# Designing a minibinder against a Sistotremastrum ABM domain-containing protein

The target is an ABM domain-containing protein from Sistotremastrum.

Target sequence: MSASPKKIGGRFTLVAKIIAKAGKEQDVAKYLNAVRLSAISDKEPNCYTYRVNQFQNTFVIFEEYENPEALKFHSQQPDFQAWSKQIPNLVEGTPEVHFFKEQTSKL

Starting binder: NPFQNPNLSPAQQAALLKRVKRVIKRLKRSAAENAGSPANEKVFLFLARKLSGLSKELIAARAAGDKEAIRKTVQSILFELLIAHMFLPDDD

In silico complex, binder last:
Amino acid sequence: MSASPKKIGGRFTLVAKIIAKAGKEQDVAKYLNAVRLSAISDKEPNCYTYRVNQFQNTFVIFEEYENPEALKFHSQQPDFQAWSKQIPNLVEGTPEVHFFKEQTSKL
Amino acid sequence: NPFQNPNLSPAQQAALLKRVKRVIKRLKRSAAENAGSPANEKVFLFLARKLSGLSKELIAARAAGDKEAIRKTVQSILFELLIAHMFLPDDD
Repeated sequence: MSASPKKIGGRFTLVAKIIAKAGKEQDVAKYLNAVRLSAISDKEPNCYTYRVNQFQNTFVIFEEYENPEALKFHSQQPDFQAWSKQIPNLVEGTPEVHFFKEQTSKL
Repeated sequence: NPFQNPNLSPAQQAALLKRVKRVIKRLKRSAAENAGSPANEKVFLFLARKLSGLSKELIAARAAGDKEAIRKTVQSILFELLIAHMFLPDDD
């Protein structure tokens, strides 16, 4: 569960939880929206889903990638790096991150 | 647990710096193991450089006695360690 995406292998989903500092919700939303727009663009062809959900100071991000290489590439994008620099100013603690295989029984 | 709280004691800050040194070595080893995949190699080297820079920032902030710079830099280090952990093997 806490293993790296490399050990999961292949296509996977990621859920991130972020708690914004009081009064910083709109700033967090702004930075995460920039990350989302990059992720769903043709710059990241192997990111299949990037959905930012918000309730009060809590943000939950649902992401899907073709493979761990796609996540590594995502982490290199300018908008991701800009967001990462703001975390000490905007976020309580560190983001919580969990990795999954999608349950995909077609039968 | 203590590494999710950016308000670390001086002893905990020193321990974090030692932890960062070990993680940098692991990242450089992983980069070498991924030399046949330039995109993967670059990610590991980038993380190693970023953690090295943050380590220097923490050292400078401690020497200056700048409590807010210490807190912010520790939080950045903890985030980058989370990123590194996503890509490194489970053994710290």

All structures and outcomes here are computed predictions, untested by experiment.

## Step 1: R71→E

Problem: The starting binder is the first reference, the design to beat. Its R71, in helix 3, hydrogen-bonds to the backbone of target P88 but lies near the positive target K21. What does reversing its charge with R71→E do?

Solution: The replacement is predicted to be strongly deleterious and is dropped. No reliable binding pose emerges. Glutamate cannot donate arginine's hydrogen bond, which may matter more than relieving the repulsion.

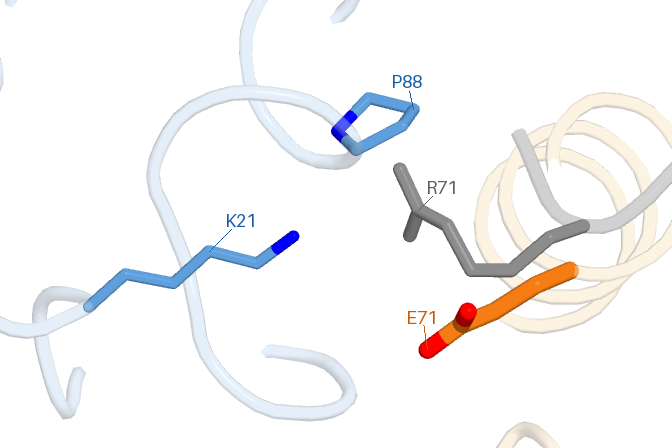
R71→E near target K21 and P88, with the old side chain gray, the new one orange and target residues blue. Dashes in these pictures mark polar contacts in a single prediction; the text counts only contacts that most of the models share.

## Step 2: D90→G

Problem: Binder D90, in the C-terminal loop, rests against target K7 and forms a salt bridge with it. How does D90→G fare?

Solution: The modelled interaction gets much weaker, so D90 stays. Glycine makes no lasting contact with the target, and losing the charge pair is the likely cost.

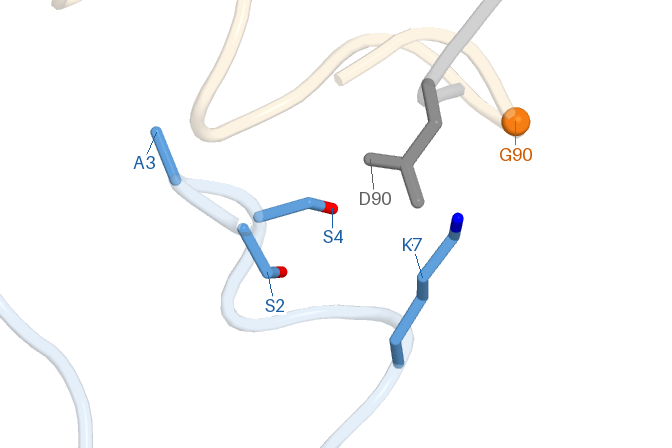
D90→G with target S2, A3, S4 and K7.

## Step 3: E80→R

Problem: Binder E80, in helix 3, only grazes target S84. What follows from E80→R?

Solution: The predicted effect is strongly deleterious, and the reference stands. The binder can no longer be placed with confidence. The faint original contact does not explain so large a loss.

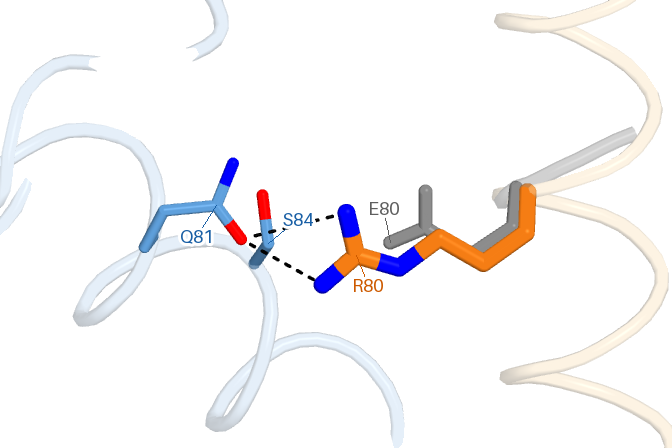
E80→R beside target Q81 and S84.

## Step 4: M86→T

Problem: Binder M86, late in helix 3, lies against target P5 and F99. What is the effect of M86→T?

Solution: The modelled interaction gets weaker, and M86 is kept. Threonine touches the same residues, but its short, partly polar side chain probably fills this hydrophobic patch less well.

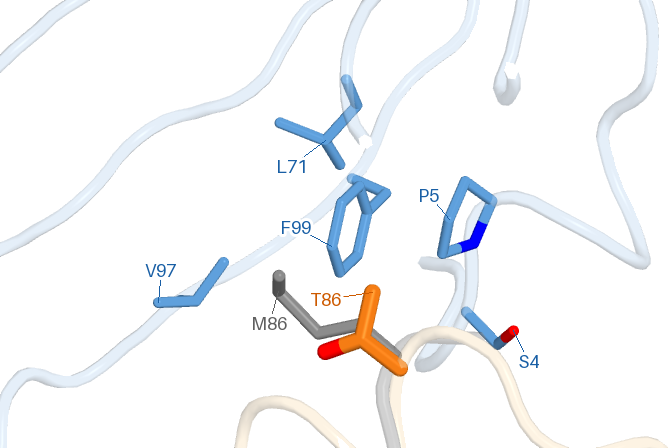
M86→T among target P5, L71, V97 and F99.

## Step 5: D90→W

Problem: D90→W puts a large aromatic ring where the binder's loop pairs with target K7. How does it compare with the reference?

Solution: It is predicted to be strongly deleterious and is discarded. No dependable pose is found. Glycine and tryptophan differ greatly in size yet both lose, suggesting that the negative charge is what counts.

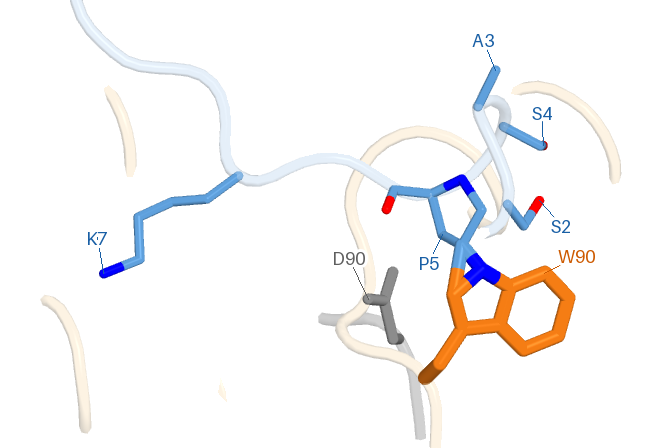
D90→W near target S4, P5 and K7.

## Step 6: F46→L + E80→L + F87→N

Problem: Binder F46, in helix 2, leans on target Q76 and Q81. In helix 3, binder E80 grazes target S84, and binder F87 covers target L71, K72 and S75. What does F46→L + E80→L + F87→N do?

Solution: The modelled interaction weakens sharply, and none is kept. The pose becomes uncertain. Lost aromatic packing is a plausible cause, though no single replacement can be blamed.

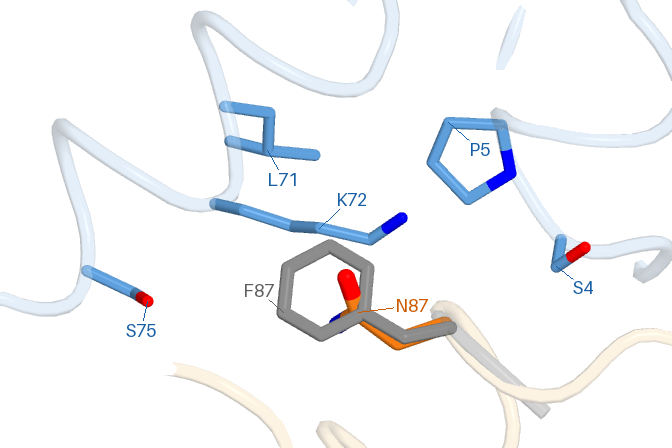
F87→N near target L71, K72 and S75, with the variant laid onto the earlier design's pose.

## Step 7: K72→L

Problem: The binder's K72, in helix 3, lies along target P88 and hydrogen-bonds to target N89. What happens with K72→L?

Solution: A strongly deleterious effect is predicted, so lysine stays. The variant has no trustworthy pose. Leucine could still offer a nonpolar surface, so the missing hydrogen bond or charge is the likelier cause.

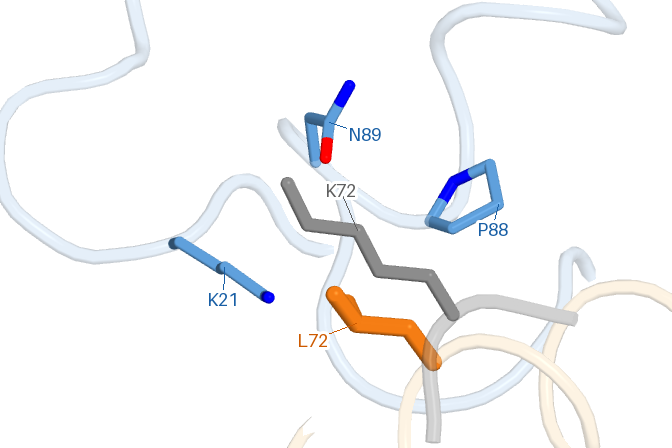
Binder K72→L with target K21, P88 and N89.

## Step 8: H85→D

Problem: Binder H85, in helix 3, brushes target S2 and S4. How does H85→D affect the design?

Solution: The replacement is predicted to be beneficial and enters the reference. D85 makes a backbone-mediated hydrogen bond with target K6. Its negative charge may also suit the target's N-terminal stretch, which carries K6 and K7.

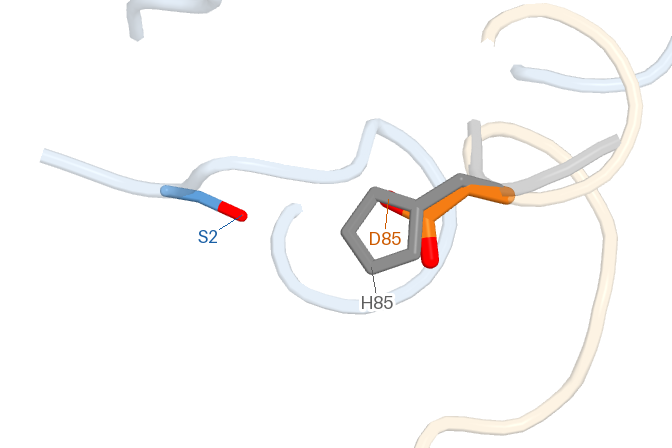
H85→D beside target S2.

## Step 9: F46→N + R71→K + F87→Y

Problem: Binder F46 contacts target Q76 and Q81, binder R71 bonds to the backbone of target P88, and binder F87 covers target L71, K72 and S75. How does F46→N + R71→K + F87→Y fare?

Solution: The modelled interaction gets far weaker, leaving the reference unchanged. No clear binding arrangement remains. The lost ring at position 46, lysine's shorter reach or tyrosine's added hydroxyl could each contribute.

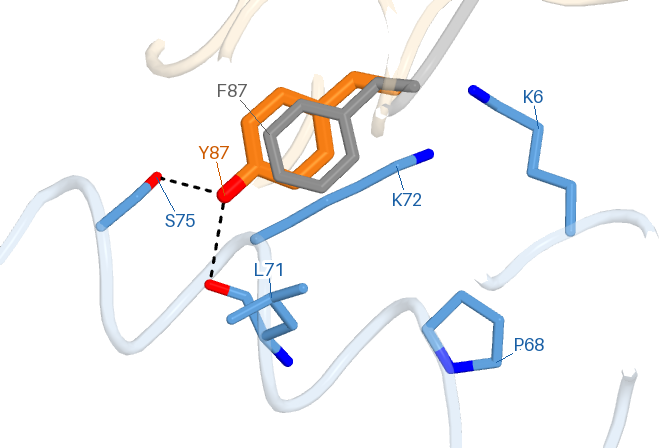
F87→Y near target P68, L71, K72 and S75.

## Step 10: Q75→F + F87→S

Problem: Binder Q75, in helix 3, nestles against target I87, P88 and G93 and hydrogen-bonds to the target backbone at V91 and G93. Binder F87 sits on target L71, K72 and S75. What comes of Q75→F + F87→S?

Solution: The pair is predicted to be strongly deleterious and is set aside. The complex cannot be modelled reliably. Phenylalanine lacks glutamine's hydrogen-bonding amide and serine offers little packing surface, so either could be responsible.

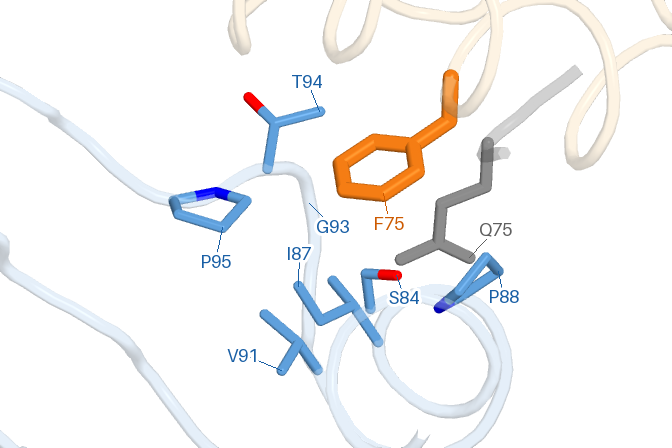
Q75→F among target I87, P88, V91 and G93.

## Step 11: Q4→R + L78→Q

Problem: Target T94 hydrogen-bonds with binder Q4, in the N-terminal loop, and packs against binder L78, in helix 3. What does Q4→R + L78→Q do?

Solution: The modelled interaction gets stronger, and both are carried forward. R4 only skims target G93 and T94, and Q78 skims T94, but binder F3 now settles against target K17, I19 and P95. A shift of the loop may explain the gain, which cannot be assigned to either replacement alone.

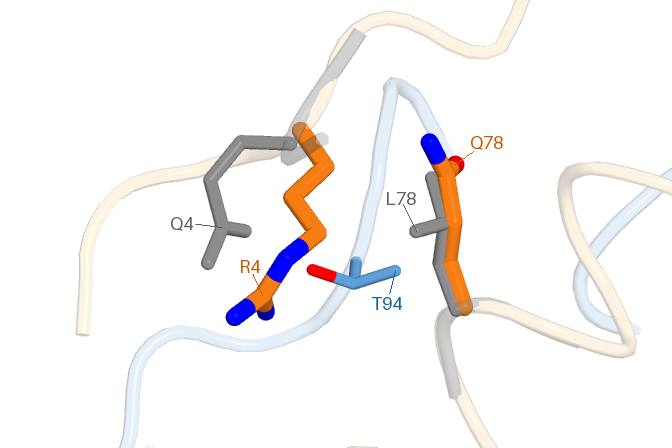
Q4→R + L78→Q around target T94.

## Step 12: N1→D + V43→A + D91→N

Problem: Binder N1 and D91, in the terminal loops, have no persistent target contacts. Binder V43, in helix 2, touches target K72 and Q76. What is the result of N1→D + V43→A + D91→N?

Solution: The set is predicted to be about neutral and is not adopted. A43 touches only target K72, while D1 and N91 stay free. Binder F3 loses its packing, but binder R4 meets target E96 and binder M86 meets target V97, so gains and losses may cancel.

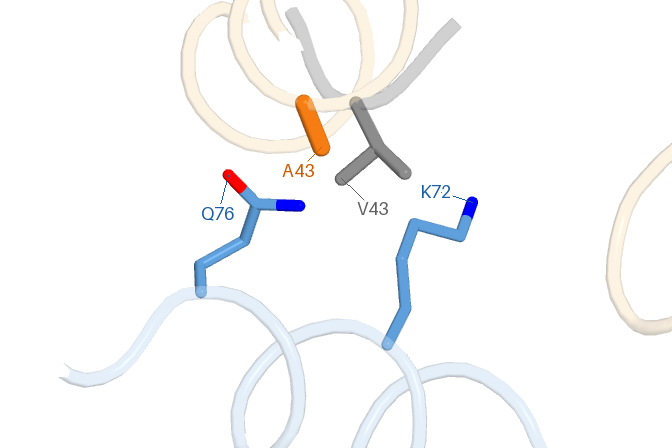
V43→A with target K72 and Q76.

## Step 13: R4→F

Problem: The binder's loop residue R4 makes only glancing contact with target G93 and T94. How does R4→F fare?

Solution: The modelled interaction becomes much weaker, and R4 remains. No convincing pose is obtained. Arginine's light contacts do not account for this, though glutamine and arginine both support a pose, hinting that the position prefers polar side chains.

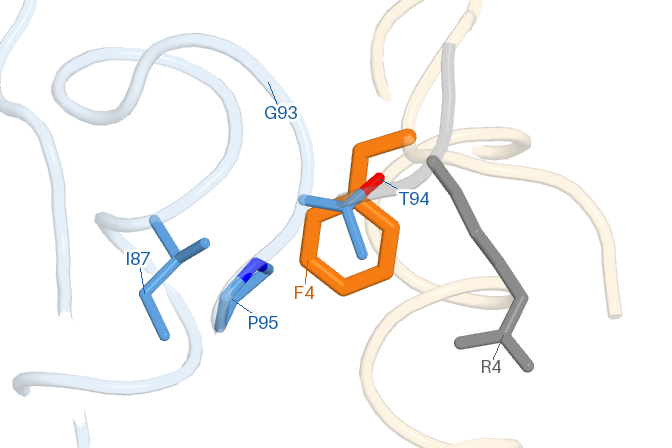
R4→F near target I87, G93, T94 and P95.

## Step 14: D85→E + F87→M

Problem: In the current reference, binder D85 just brushes target K6, and binder F87 covers target L71, K72 and S75. What follows from D85→E + F87→M?

Solution: Together they are predicted to be strongly deleterious, and neither is kept. E85 grazes target S4, M87 retains target L71 and K72 but misses S75, and binder F3 loses its packing. Methionine may substitute poorly for a flat ring, but the longer acid could also contribute.

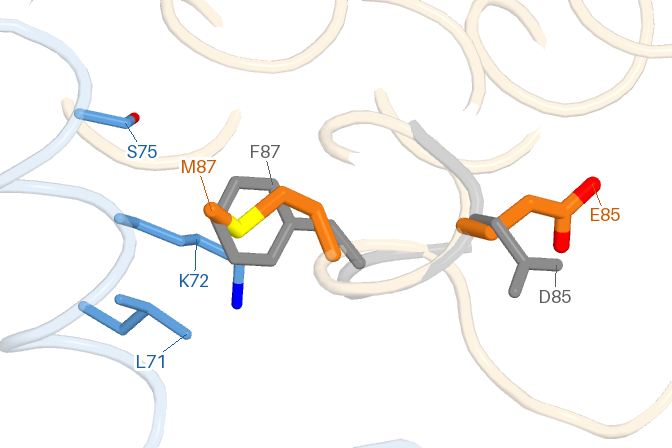
D85→E + F87→M with target L71, K72 and S75.

## Step 15: P2→E + V43→A + I83→L

Problem: Binder P2, in the N-terminal loop, has no stable target contact. Binder V43 touches target K72 and Q76, and binder I83, in helix 3, rests on target F80. What does P2→E + V43→A + I83→L do?

Solution: This combination is predicted to be beneficial and becomes the reference. E2 makes a backbone-mediated hydrogen bond with target T94, A43 touches target K72, and L83 stays on target F80. Binder K50 gains packing against target Q81, while binder F3 loses its contacts, which therefore seem dispensable. V43→A also appeared in the neutral step 12, so the new bond or leucine's fit may be the cause, but neither is isolated.

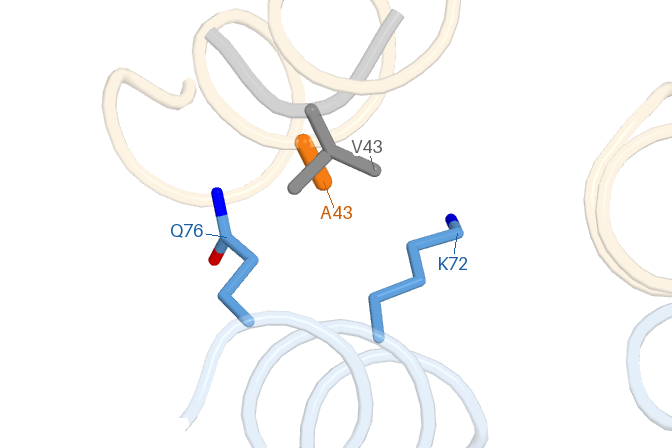
V43→A beside target K72 and Q76.

## Step 16: E2→A + F44→P + F79→Y

Problem: Binder E2 bonds to target T94, and binder F44, in helix 2, leans on target K72. Binder F79, in helix 3, sits among target F80, S84, I87 and P95. How does E2→A + F44→P + F79→Y fare?

Solution: The modelled interaction gets far weaker, and the reference holds. A2 only grazes target E96, P44 makes no lasting contact, and Y79 loses target F80. Packing also disappears between binder K50 and target Q81, and between binder F87 and target L71. New contacts from binder S37 to target E69, and from binder A39 to target K72 and F73, do not compensate. Proline may distort helix 2, and a hydroxyl may suit the largely nonpolar pocket poorly.

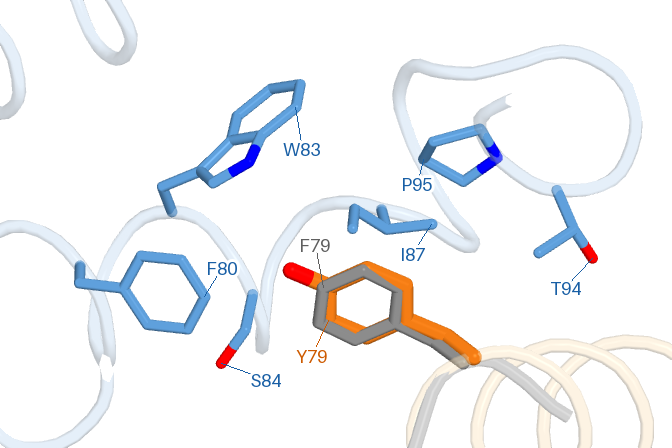
F79→Y among target F80, S84, I87 and P95.

## What the target wants from a binder

The best design comes from step 15 and carries P2→E + Q4→R + V43→A + L78→Q + I83→L + H85→D. Its predicted interaction is far stronger than the starting binder's, and its interface is modelled with confidence.

Final binder: NEFRNPNLSPAQQAALLKRVKRVIKRLKRSAAENAGSPANEKAFLFLARKLSGLSKELIAARAAGDKEAIRKTVQSIQFELLLADMFLPDDD

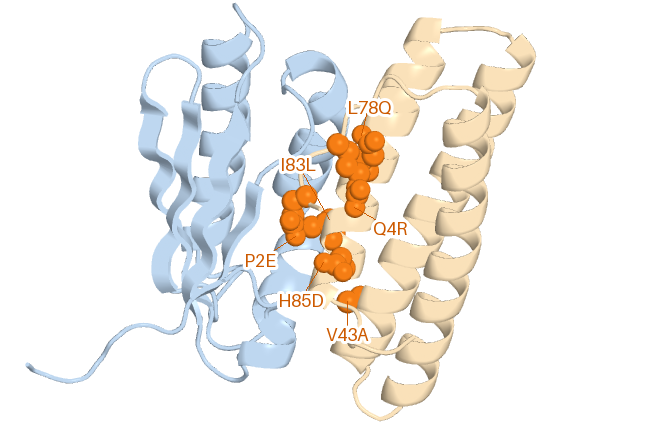
The final complex, with the target pale blue, the binder pale orange and side chains that differ from the start as orange spheres.

The predictions favor a hydrophobic face on binder helix 3. F79, L82 and L83 cover the target patch around F80, I87 and P95, while binder M86 and F87 cover target L71, K72, S75 and F99. Methionine is preferred to threonine at position 86. Every variant lacking F87 fares badly, although each carries other replacements too. Binder helix 2 adds packing from A43, F44 and F46 and hydrogen bonds from N40 and K50, along target K72, Q76, Q81 and S84.

Around this core, the predictions favor hydrogen-bond donors at binder R71, K72 and Q75, facing the target from P88 to G93, and aspartates at binder positions 85 and 90, near target K6 and K7. The binder's N-terminal loop appears to do best with polar residues near target T94.

The predictions argue against reversing the charge of binder R71 or E80, removing the acid at position 90, or placing leucine at 72 or phenylalanine at 4. The predicted gains come mostly from the edges of the interface, with the central aromatic rings and the polar anchors left in place.